Editing a nanobody against a sponge CARD domain-containing protein

A glutamine on one of the target's helices sat in a ring of side chains from the starting binder, a 115-residue nanobody. The target was a CARD domain-containing protein from the sponge Amphimedon queenslandica, possibly just one domain of it. All structures and binding changes here were computed, not measured.

Target sequence: NPKDILRTHSDKLVHAISVNLYNVTDALYAKELIPQQTKDEVHVQGVADNKKASNLVYVLEGQLESSLNPEQYLIDICHVLINQQHRTLTDIATSILHQLGECVCVYIISDQYSHYISIH

Starting nanobody: QVQLQESGGGLVQAGGSLRLSCAVSGITVSSAIMYWYRQAPGKQRELVAIIYPDGDKAYADSAKGRFTISRDNTKNTVYLQMDNLKPEDTAVYYCNAYRRSRNYWGQGTQVTVSS

Predicted complex (target, then binder):
């Protein structure tokens, strides 16, 4: 159940996103995974980044609950998280993909990290 | 059907105050993220204030210290108290609700601040 899977990871996701808040928010918006208002509120003063991240995750949960294809929505979120090239975000996204039954392939080329998601 | 109706706009002298109301039907205001936006002539619509379902509030720099967002769950209504108004605050003010991937807008109320 995609909703339950996301909820299980929400605490870790809030903390990991708060470290990379603006980049994650912009990437989600560019993929049309969140509404303009959520993007707008990232620039508002008086709210800590951790609270903004918590509100972002709240929006993701609501979008997932209302989605016609919740499994694909959650996969799309995970791809955005992996593309941030941040270890904690990648670890969370990979765990979510494994719980969805998706195959995850990550490889290292030379002295640089490179990765991609292979879905069967 | 979800409806948002703003009221309380009008003409006021600089330094004065107004309270805008957004009466909401079809959803519970405490279950949505509620926003006030404004749009001045020739400018893009801009965020003014937010109230989250848990009651936390946030303000744009232009509103901080002068404007207060609040809600009354009994009346299912959101308010924007605007104090120490300036001519730069002249705009159409819009109430906006976001809930369950749905985005609802009111039709706006005009606020005009004369010097």
């Amino acid at each position: 159940n995609p909703k339950d899977i996301l909820r299980t990871h929400s605490d870790k996701l809030v903390h990991a996103i708060s470290v990379n808040l603006y980049n994650v928010t912009d990437a989600l918006y560019a993929k049309e995974l969140i509404p303009q208002q959520t993007k707008d509120e990232v620039h508002v003063q008086g709210v800590a980044d951790n609270k903004k991240a918590s509100n972002l995750v709240y929006v993701l949960e609501g979008q997932l609950e209302s989605s016609l294809n919740p499994e694909q929505y959650l996969i799309d979120i995970c791809h955005v998280l992996i593309n941030q090239q941040h270890r904690t975000l990648t670890d969370i996204a990979t765990s979510i993909l494994h719980q969805l039954g998706e195959c995850v392939c990550v490889y290292i080329i030379s002295d640089q990290y490179s990765h991609y998601i292979s879905i069967h | 059907q979800v409806q948002l109706q703003e009221s309380g706009g009008g003409l006021v002298q600089a330094g004065g105050s107004l309270r805008l109301s957004c009466a909401v039907s079809g959803i519970t205001v405490s279950s949505a993220i509620m926003y006030w936006y404004r749009q001045a002539p020739g400018k893009q619509r801009e965020l003014v204030a937010i109230i989250y379902p848990d009651g936390d509030k946030a303000y744009a720099d232009s509103a901080k210290g002068r404007f207060t967002i609040s809600r009354d769950n009994t009346k299912n209504t959101v308010y924007l108290q605007m104090d120490n108004l300036k001519p730069e605050d002249t705009a159409v003010y819009y109430c906006n609700a976001y809930r369950r991937s749905r985005n609802y807008w009111g039709q706006g109320t005009q606020v005009t601040v004369s010097s």

Numbering is sequential along each chain, with no antibody scheme applied. The glutamine was Gln37, and the site extended over neighbouring helices and a loop running from Val44 to Val47. Every edit was made in the binder, and each mutant was compared with the parent sequence, meaning the best design up to that point.

1. Ala58Gly removed a methyl group in CDR2 that had grazed the target's Val44, Gln45 and Val47. Predicted affinity improved greatly, and this mutant became the parent sequence. Gly58 still only skimmed the loop, but the binder's Ile50 now packed against Val44, while its Tyr59 backbone and Asp61 formed hydrogen bonds with Gln45. Losing the methyl probably let the two chains settle closer together.

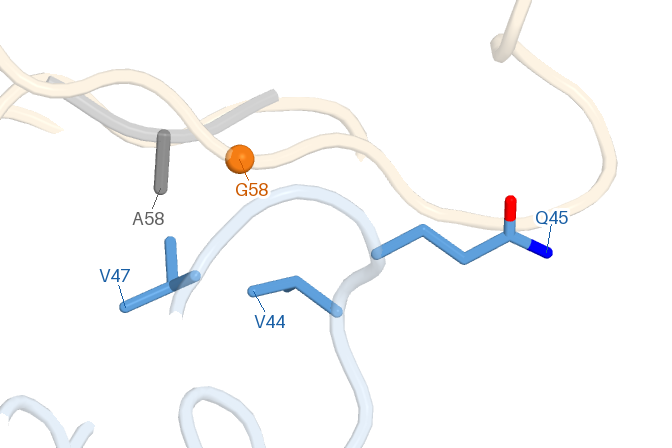
Ala58Gly beside the target's Val44, Gln45 and Val47, with the old side chain in gray, the new one in orange and target residues in blue. The close-ups each come from a single predicted structure, whose polar contacts are dashed; some don't hold up in repeat predictions, and the text doesn't count them.

2. Tyr35Arg+Ser101Val replaced a CDR1 tyrosine resting on the target's Gln37 and a CDR3 serine that touched Gln63 and hydrogen-bonded to Ser66. The mutant was predicted to bind far more weakly than the parent sequence. No reliable bound arrangement emerged, so there were no new contacts to interpret, and neither edit could be singled out.

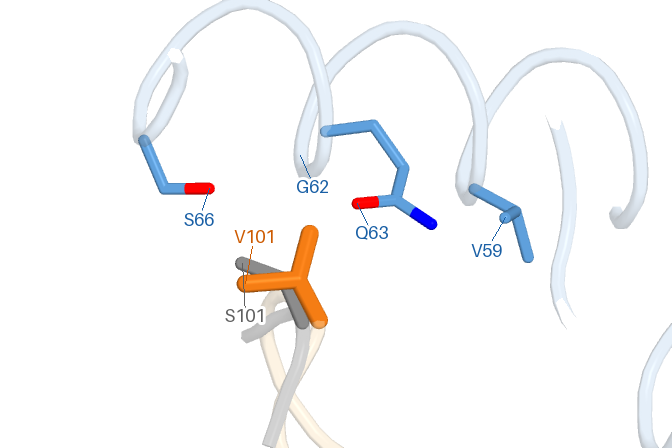
Ser101Val with the target's Val59, Gly62, Gln63 and Ser66.

3. Tyr59Asn changed a CDR2 residue whose backbone hydrogen-bonded to the backbone of the target's Gln45. Modelled binding was essentially preserved, and the parent sequence stayed. Asn59 made the same bond, and the binder's Asp61 also packed against Gln45. A bond between backbones needs no particular side chain, which likely explained the tolerance.

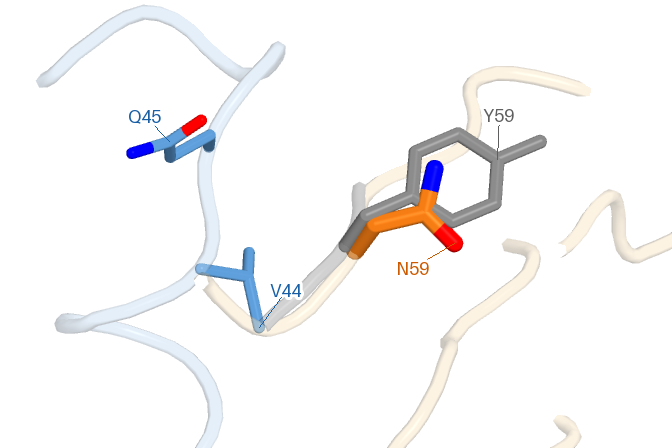
Tyr59Asn with the target's Val44 and Gln45.

4. Ile33Leu+Asn103Val altered a CDR1 isoleucine that brushed the target's Glu41 and Asn55, and a CDR3 asparagine hydrogen-bonded to Gln37. The model expected improved binding, and both edits were carried forward. Leu33 packed against Asn55, and Val103 against Gln37. Polar side chains also offer carbon surface, and a closer fit to it may have outweighed the lost bond, though the credit could not be divided.

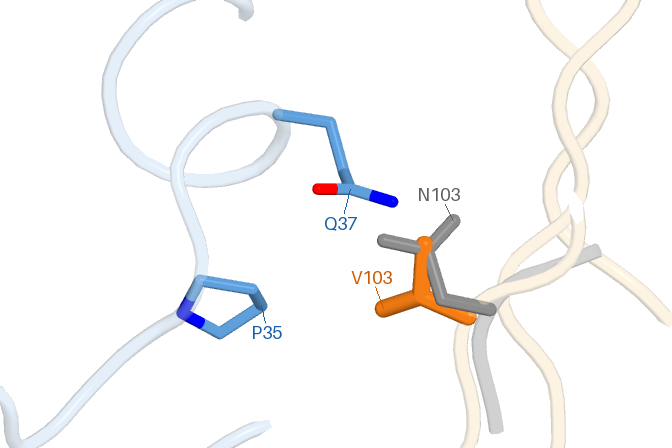
Asn103Val with the target's Pro35 and Gln37.

5. Ala97Gly trimmed a CDR3 residue that made only glancing contact with the target's Gln37. Predicted binding afterwards was about the same, and the edit was not kept. Gly97 remained just as marginal, suggesting that the methyl group had added little to the interface.

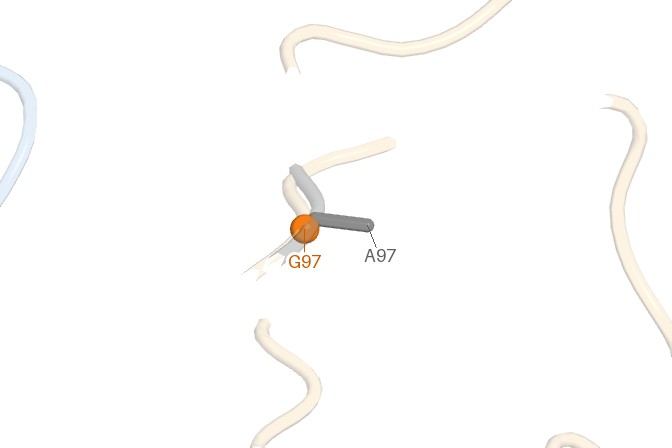
Ala97Gly, with no target residue close enough to be drawn.

6. Tyr52Arg+Tyr98Thr replaced two aromatic residues. In CDR2, Tyr52 had hydrogen-bonded to the target's Glu41 and lain against Glu41, Val47, Lys51 and Asn55; in CDR3, Tyr98 had covered Pro35 and Val59 and bonded to Gln63. What followed was a severe predicted impairment. The model could not place the mutant on the target with any certainty. Losing both broad rings was a plausible cause, but their shares were unknown.

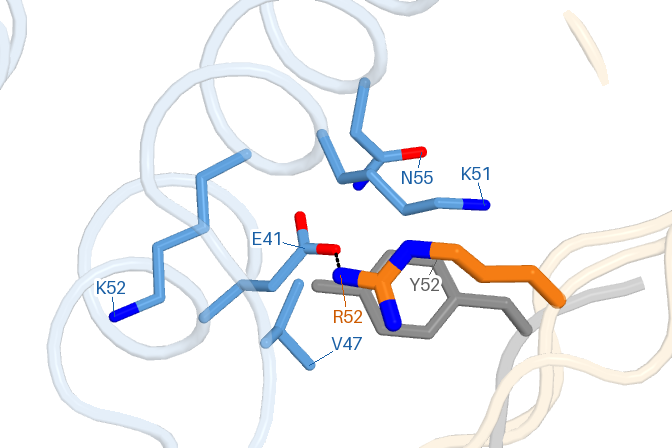
Tyr52Arg with the target's Glu41, Val47, Lys51, Lys52 and Asn55.

7. Pro53Met+Arg99His changed residues in CDR2 and CDR3, neither of which had touched the target consistently. Computed affinity improved, and the pair entered the parent sequence. Met53 reached the target's Tyr58, and the binder's Ser101 now packed against Gly62, while His99 made no lasting contact. A flexible, nonpolar methionine suits an aromatic ring and offered the more direct explanation, although neither edit was tested alone.

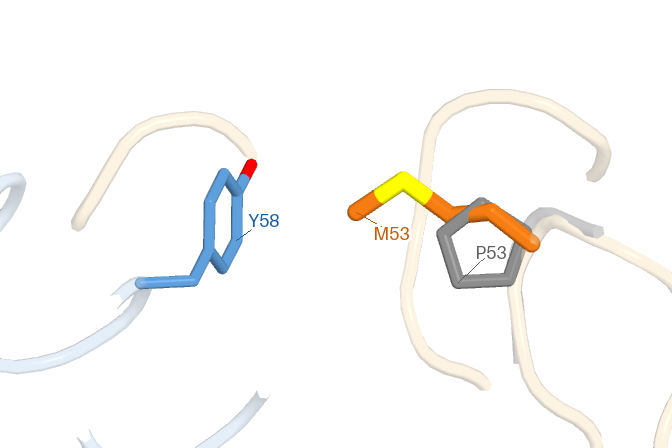
Pro53Met with the target's Tyr58.

8. Asp56Thr+Tyr98Phe removed a CDR2 salt bridge to the target's Lys51, along with the hydroxyl of a tyrosine that bonded to Gln63 and lay on Pro35, Tyr58 and Val59. This mutant was predicted to bind more weakly and was set aside. Thr56 only grazed Val47 and Lys51. Phe98 kept Pro35 and Val59 but lost Tyr58 and the Gln63 bond. The losses at either position could have mattered.

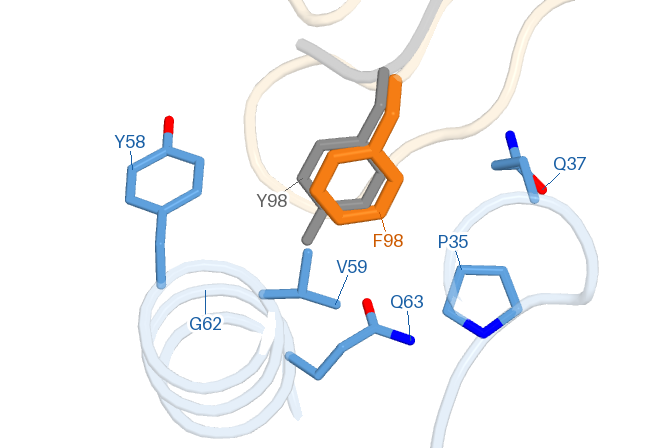
Tyr98Phe with the target's Pro35, Tyr58, Val59 and Gln63.

9. Ile50Asp+Asp56Thr replaced a CDR2 isoleucine packed against the target's Glu41 and Val44, and again the aspartate paired with Lys51. Modelled binding was impaired. Thr56 lay against Val47 and Lys51, while Asp50 put a negative charge near Glu41, and the binder's Tyr52 stopped packing on that glutamate. Repulsion probably contributed, despite new contacts from the binder's Tyr35, Lys64 and Tyr98, but the threonine could not be excluded as a cause.

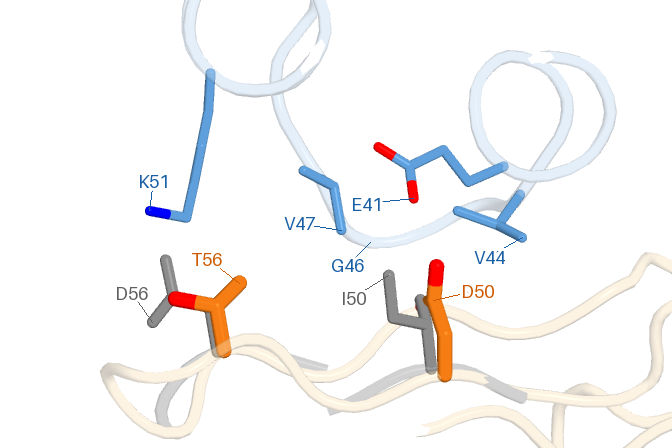
Ile50Asp+Asp56Thr with the target's Glu41, Val44, Val47 and Lys51.

10. Asp56Ser+Val103Thr changed the partner of the target's Lys51 and a valine resting on Pro35 and Gln37. The model expected roughly unaltered binding, so the parent sequence stood. Ser56 hardly reached Lys51, and Thr103 exchanged packing for a hydrogen bond to Gln37. Unless the edits offset each other, the salt bridge was dispensable, perhaps because the binder's Asp54 could also pair with Lys51.

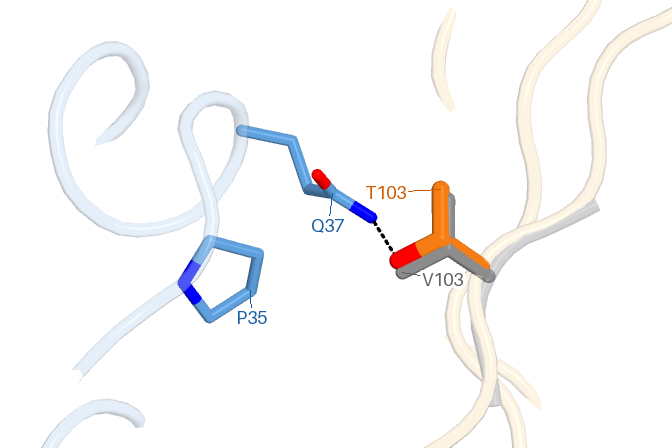
Val103Thr with the target's Pro35 and Gln37.

11. Tyr52Phe+Asp56Tyr removed the hydroxyl bonded to the target's Glu41 and the charge facing Lys51. Predicted binding was much the same, and neither edit was kept. Phe52 lost Glu41 but still lay against Val47, Lys51 and Asn55, and Tyr56 packed on Val47 and Lys51. The ring at 52 therefore seemed more important than its hydroxyl, although the added packing may have masked a cost.

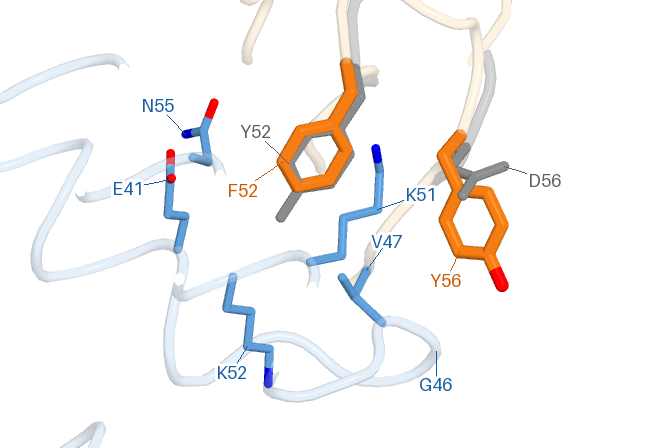
Tyr52Phe+Asp56Tyr with the target's Glu41, Val47, Lys51 and Asn55.

12. Ala97Tyr put a large ring in place of the alanine that skimmed the target's Gln37. The predicted result was a steep drop in binding. Tyr97 found no stable contact, and its neighbours shifted: the binder's Val103 left Pro35 and Gln37, and Ser101 left Gly62, while Asn96 and Tyr98 packed on Gln37 and Arg100 on Gly62. Since glycine had been tolerated, the extra bulk probably distorted CDR3.

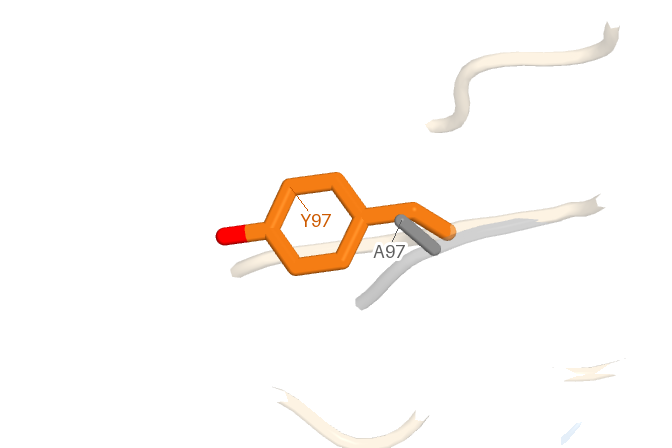
Ala97Tyr, with no target residue near enough to appear.

13. Tyr52Gln+Gly58Ile replaced the ring spanning the target's Glu41, Val47, Lys51 and Asn55, and the glycine beside the target's loop. Computed affinity declined sharply. Gln52 hydrogen-bonded to Glu41 and Lys51, and Ile58 packed against Glu41, Val44 and Val47. However, the binder's Leu47 and Ile50 lost Val44, and Tyr59 lost its backbone bond to Gln45. Isoleucine may have wedged the loop away, consistent with mutant 1, though the missing ring could also have counted.

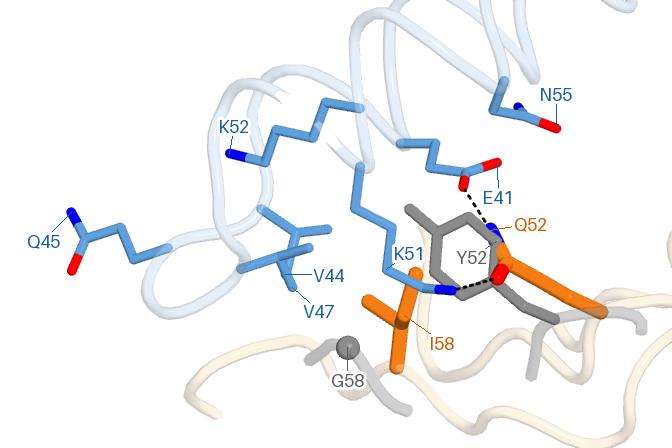
Tyr52Gln+Gly58Ile with the target's Glu41, Val44, Gln45, Val47, Lys51 and Asn55.

14. Tyr35Leu changed only the CDR1 tyrosine that rested against the target's Gln37. The mutant was predicted to bind less tightly than the parent sequence. Leu35 still packed against Gln37, so the contacts did not explain the decline. A flat ring may simply have fitted the glutamine's amide better.

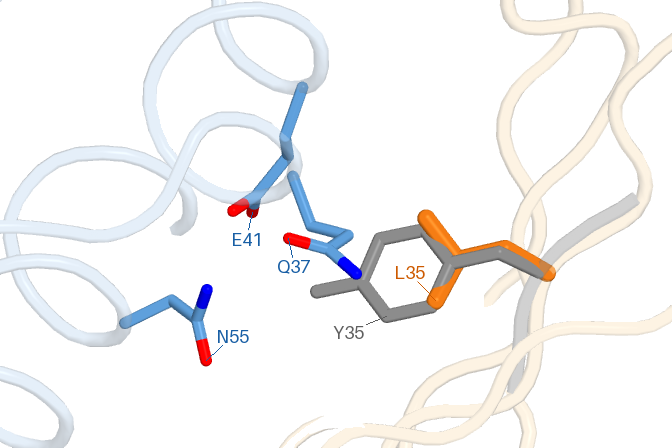
Tyr35Leu with the target's Gln37, Glu41 and Asn55.

15. Asp56Glu lengthened by one carbon the acidic side chain that formed a salt bridge with the target's Lys51. Modelled binding was about preserved, and the parent sequence was retained. Glu56 touched Lys51 without forming the bridge. As a lone edit, it gave the clearest sign that this particular ion pair contributed little.

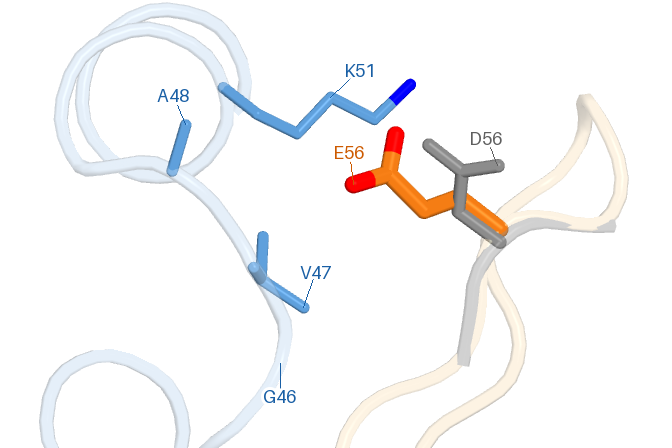
Asp56Glu with the target's Gly46, Val47, Ala48 and Lys51.

16. Ile50Tyr+Tyr98Glu replaced the isoleucine on the target's Glu41 and Val44, and the tyrosine across Pro35, Tyr58, Val59 and Gln63. The model expected greatly diminished binding. Tyr50 packed on Glu41, Val44 and Val47 and bonded to the Glu41 backbone, but the binder's Asp61 and Lys64 lost their hold on Gln45. Glu98 bonded to Thr38 and kept only Val59 of the former partners. Crowding at the loop, a charge on a largely nonpolar patch, or both might have been responsible.

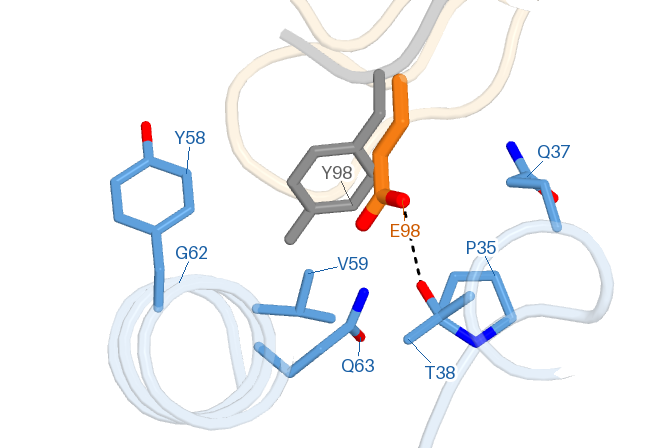
Tyr98Glu with the target's Pro35, Thr38, Tyr58, Val59 and Gln63.

17. Met53Pro+Tyr98Arg restored the original proline in place of the methionine on the target's Tyr58, and replaced the tyrosine that shared Tyr58 and also met Pro35, Val59 and Gln63. Predicted binding was far weaker. Pro53 had no consistent contact, and Arg98 touched only Val59. The binder's Leu33 also left Asn55, and its Tyr37 left Asp40. Uncovering Tyr58 from both positions may have loosened the wider interface.

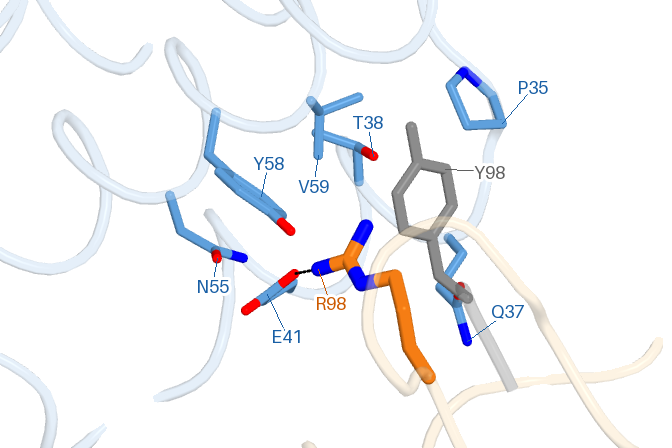
Tyr98Arg with the target's Pro35, Gln37, Tyr58 and Val59.

The best design overall was mutant 7, carrying Ile33Leu+Pro53Met+Ala58Gly+Arg99His+Asn103Val. It was predicted to bind far better than the starting nanobody, with a confidently modelled interface.

Final nanobody: QVQLQESGGGLVQAGGSLRLSCAVSGITVSSALMYWYRQAPGKQRELVAIIYMDGDKGYADSAKGRFTISRDNTKNTVYLQMDNLKPEDTAVYYCNAYHRSRVYWGQGTQVTVSS

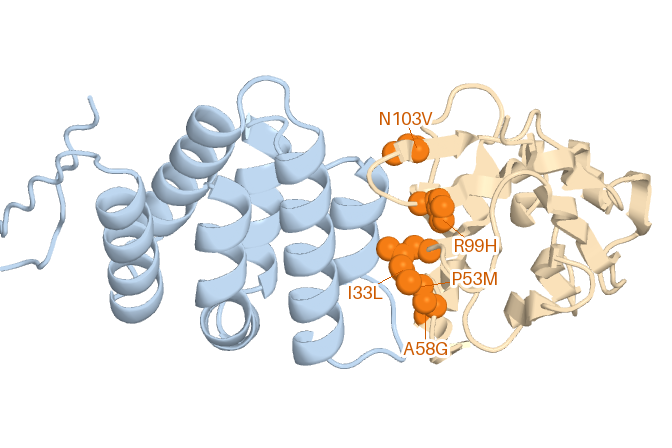
The whole final complex, with the target in pale blue, the binder in pale orange and side chains that differ from the start as orange spheres.

The predictions favored a binder that lay close against the target's Val44 to Val47 loop, with glycine at binder position 58, a medium nonpolar residue such as Ile50 on Val44, and the backbone of position 59 bonded to Gln45. Around the target's Gln37 they favored tyrosine at 35 and valine, or possibly threonine, at 103, alongside the hydrogen bond from Asn96. Leu33 on the target's Asn55 and Met53 on its Tyr58 each arrived in a favorable pair of edits. The binder's Tyr37 and Leu47 on Asp40, and Asp54 on Lys51, were never varied.

The predictions also favored an aromatic ring at binder position 52 and tyrosine at 98, bridging the target's Pro35, Tyr58, Val59 and Gln63. Every mutant that gave up either feature fared worse, though always with a second edit present. The side chains at 56 and 59 appeared more forgiving. The things to avoid were bulk at 97, leucine at 35 and, on less direct evidence, bulk at 58 and either a large ring or a negative charge at 50, next to the target's Glu41.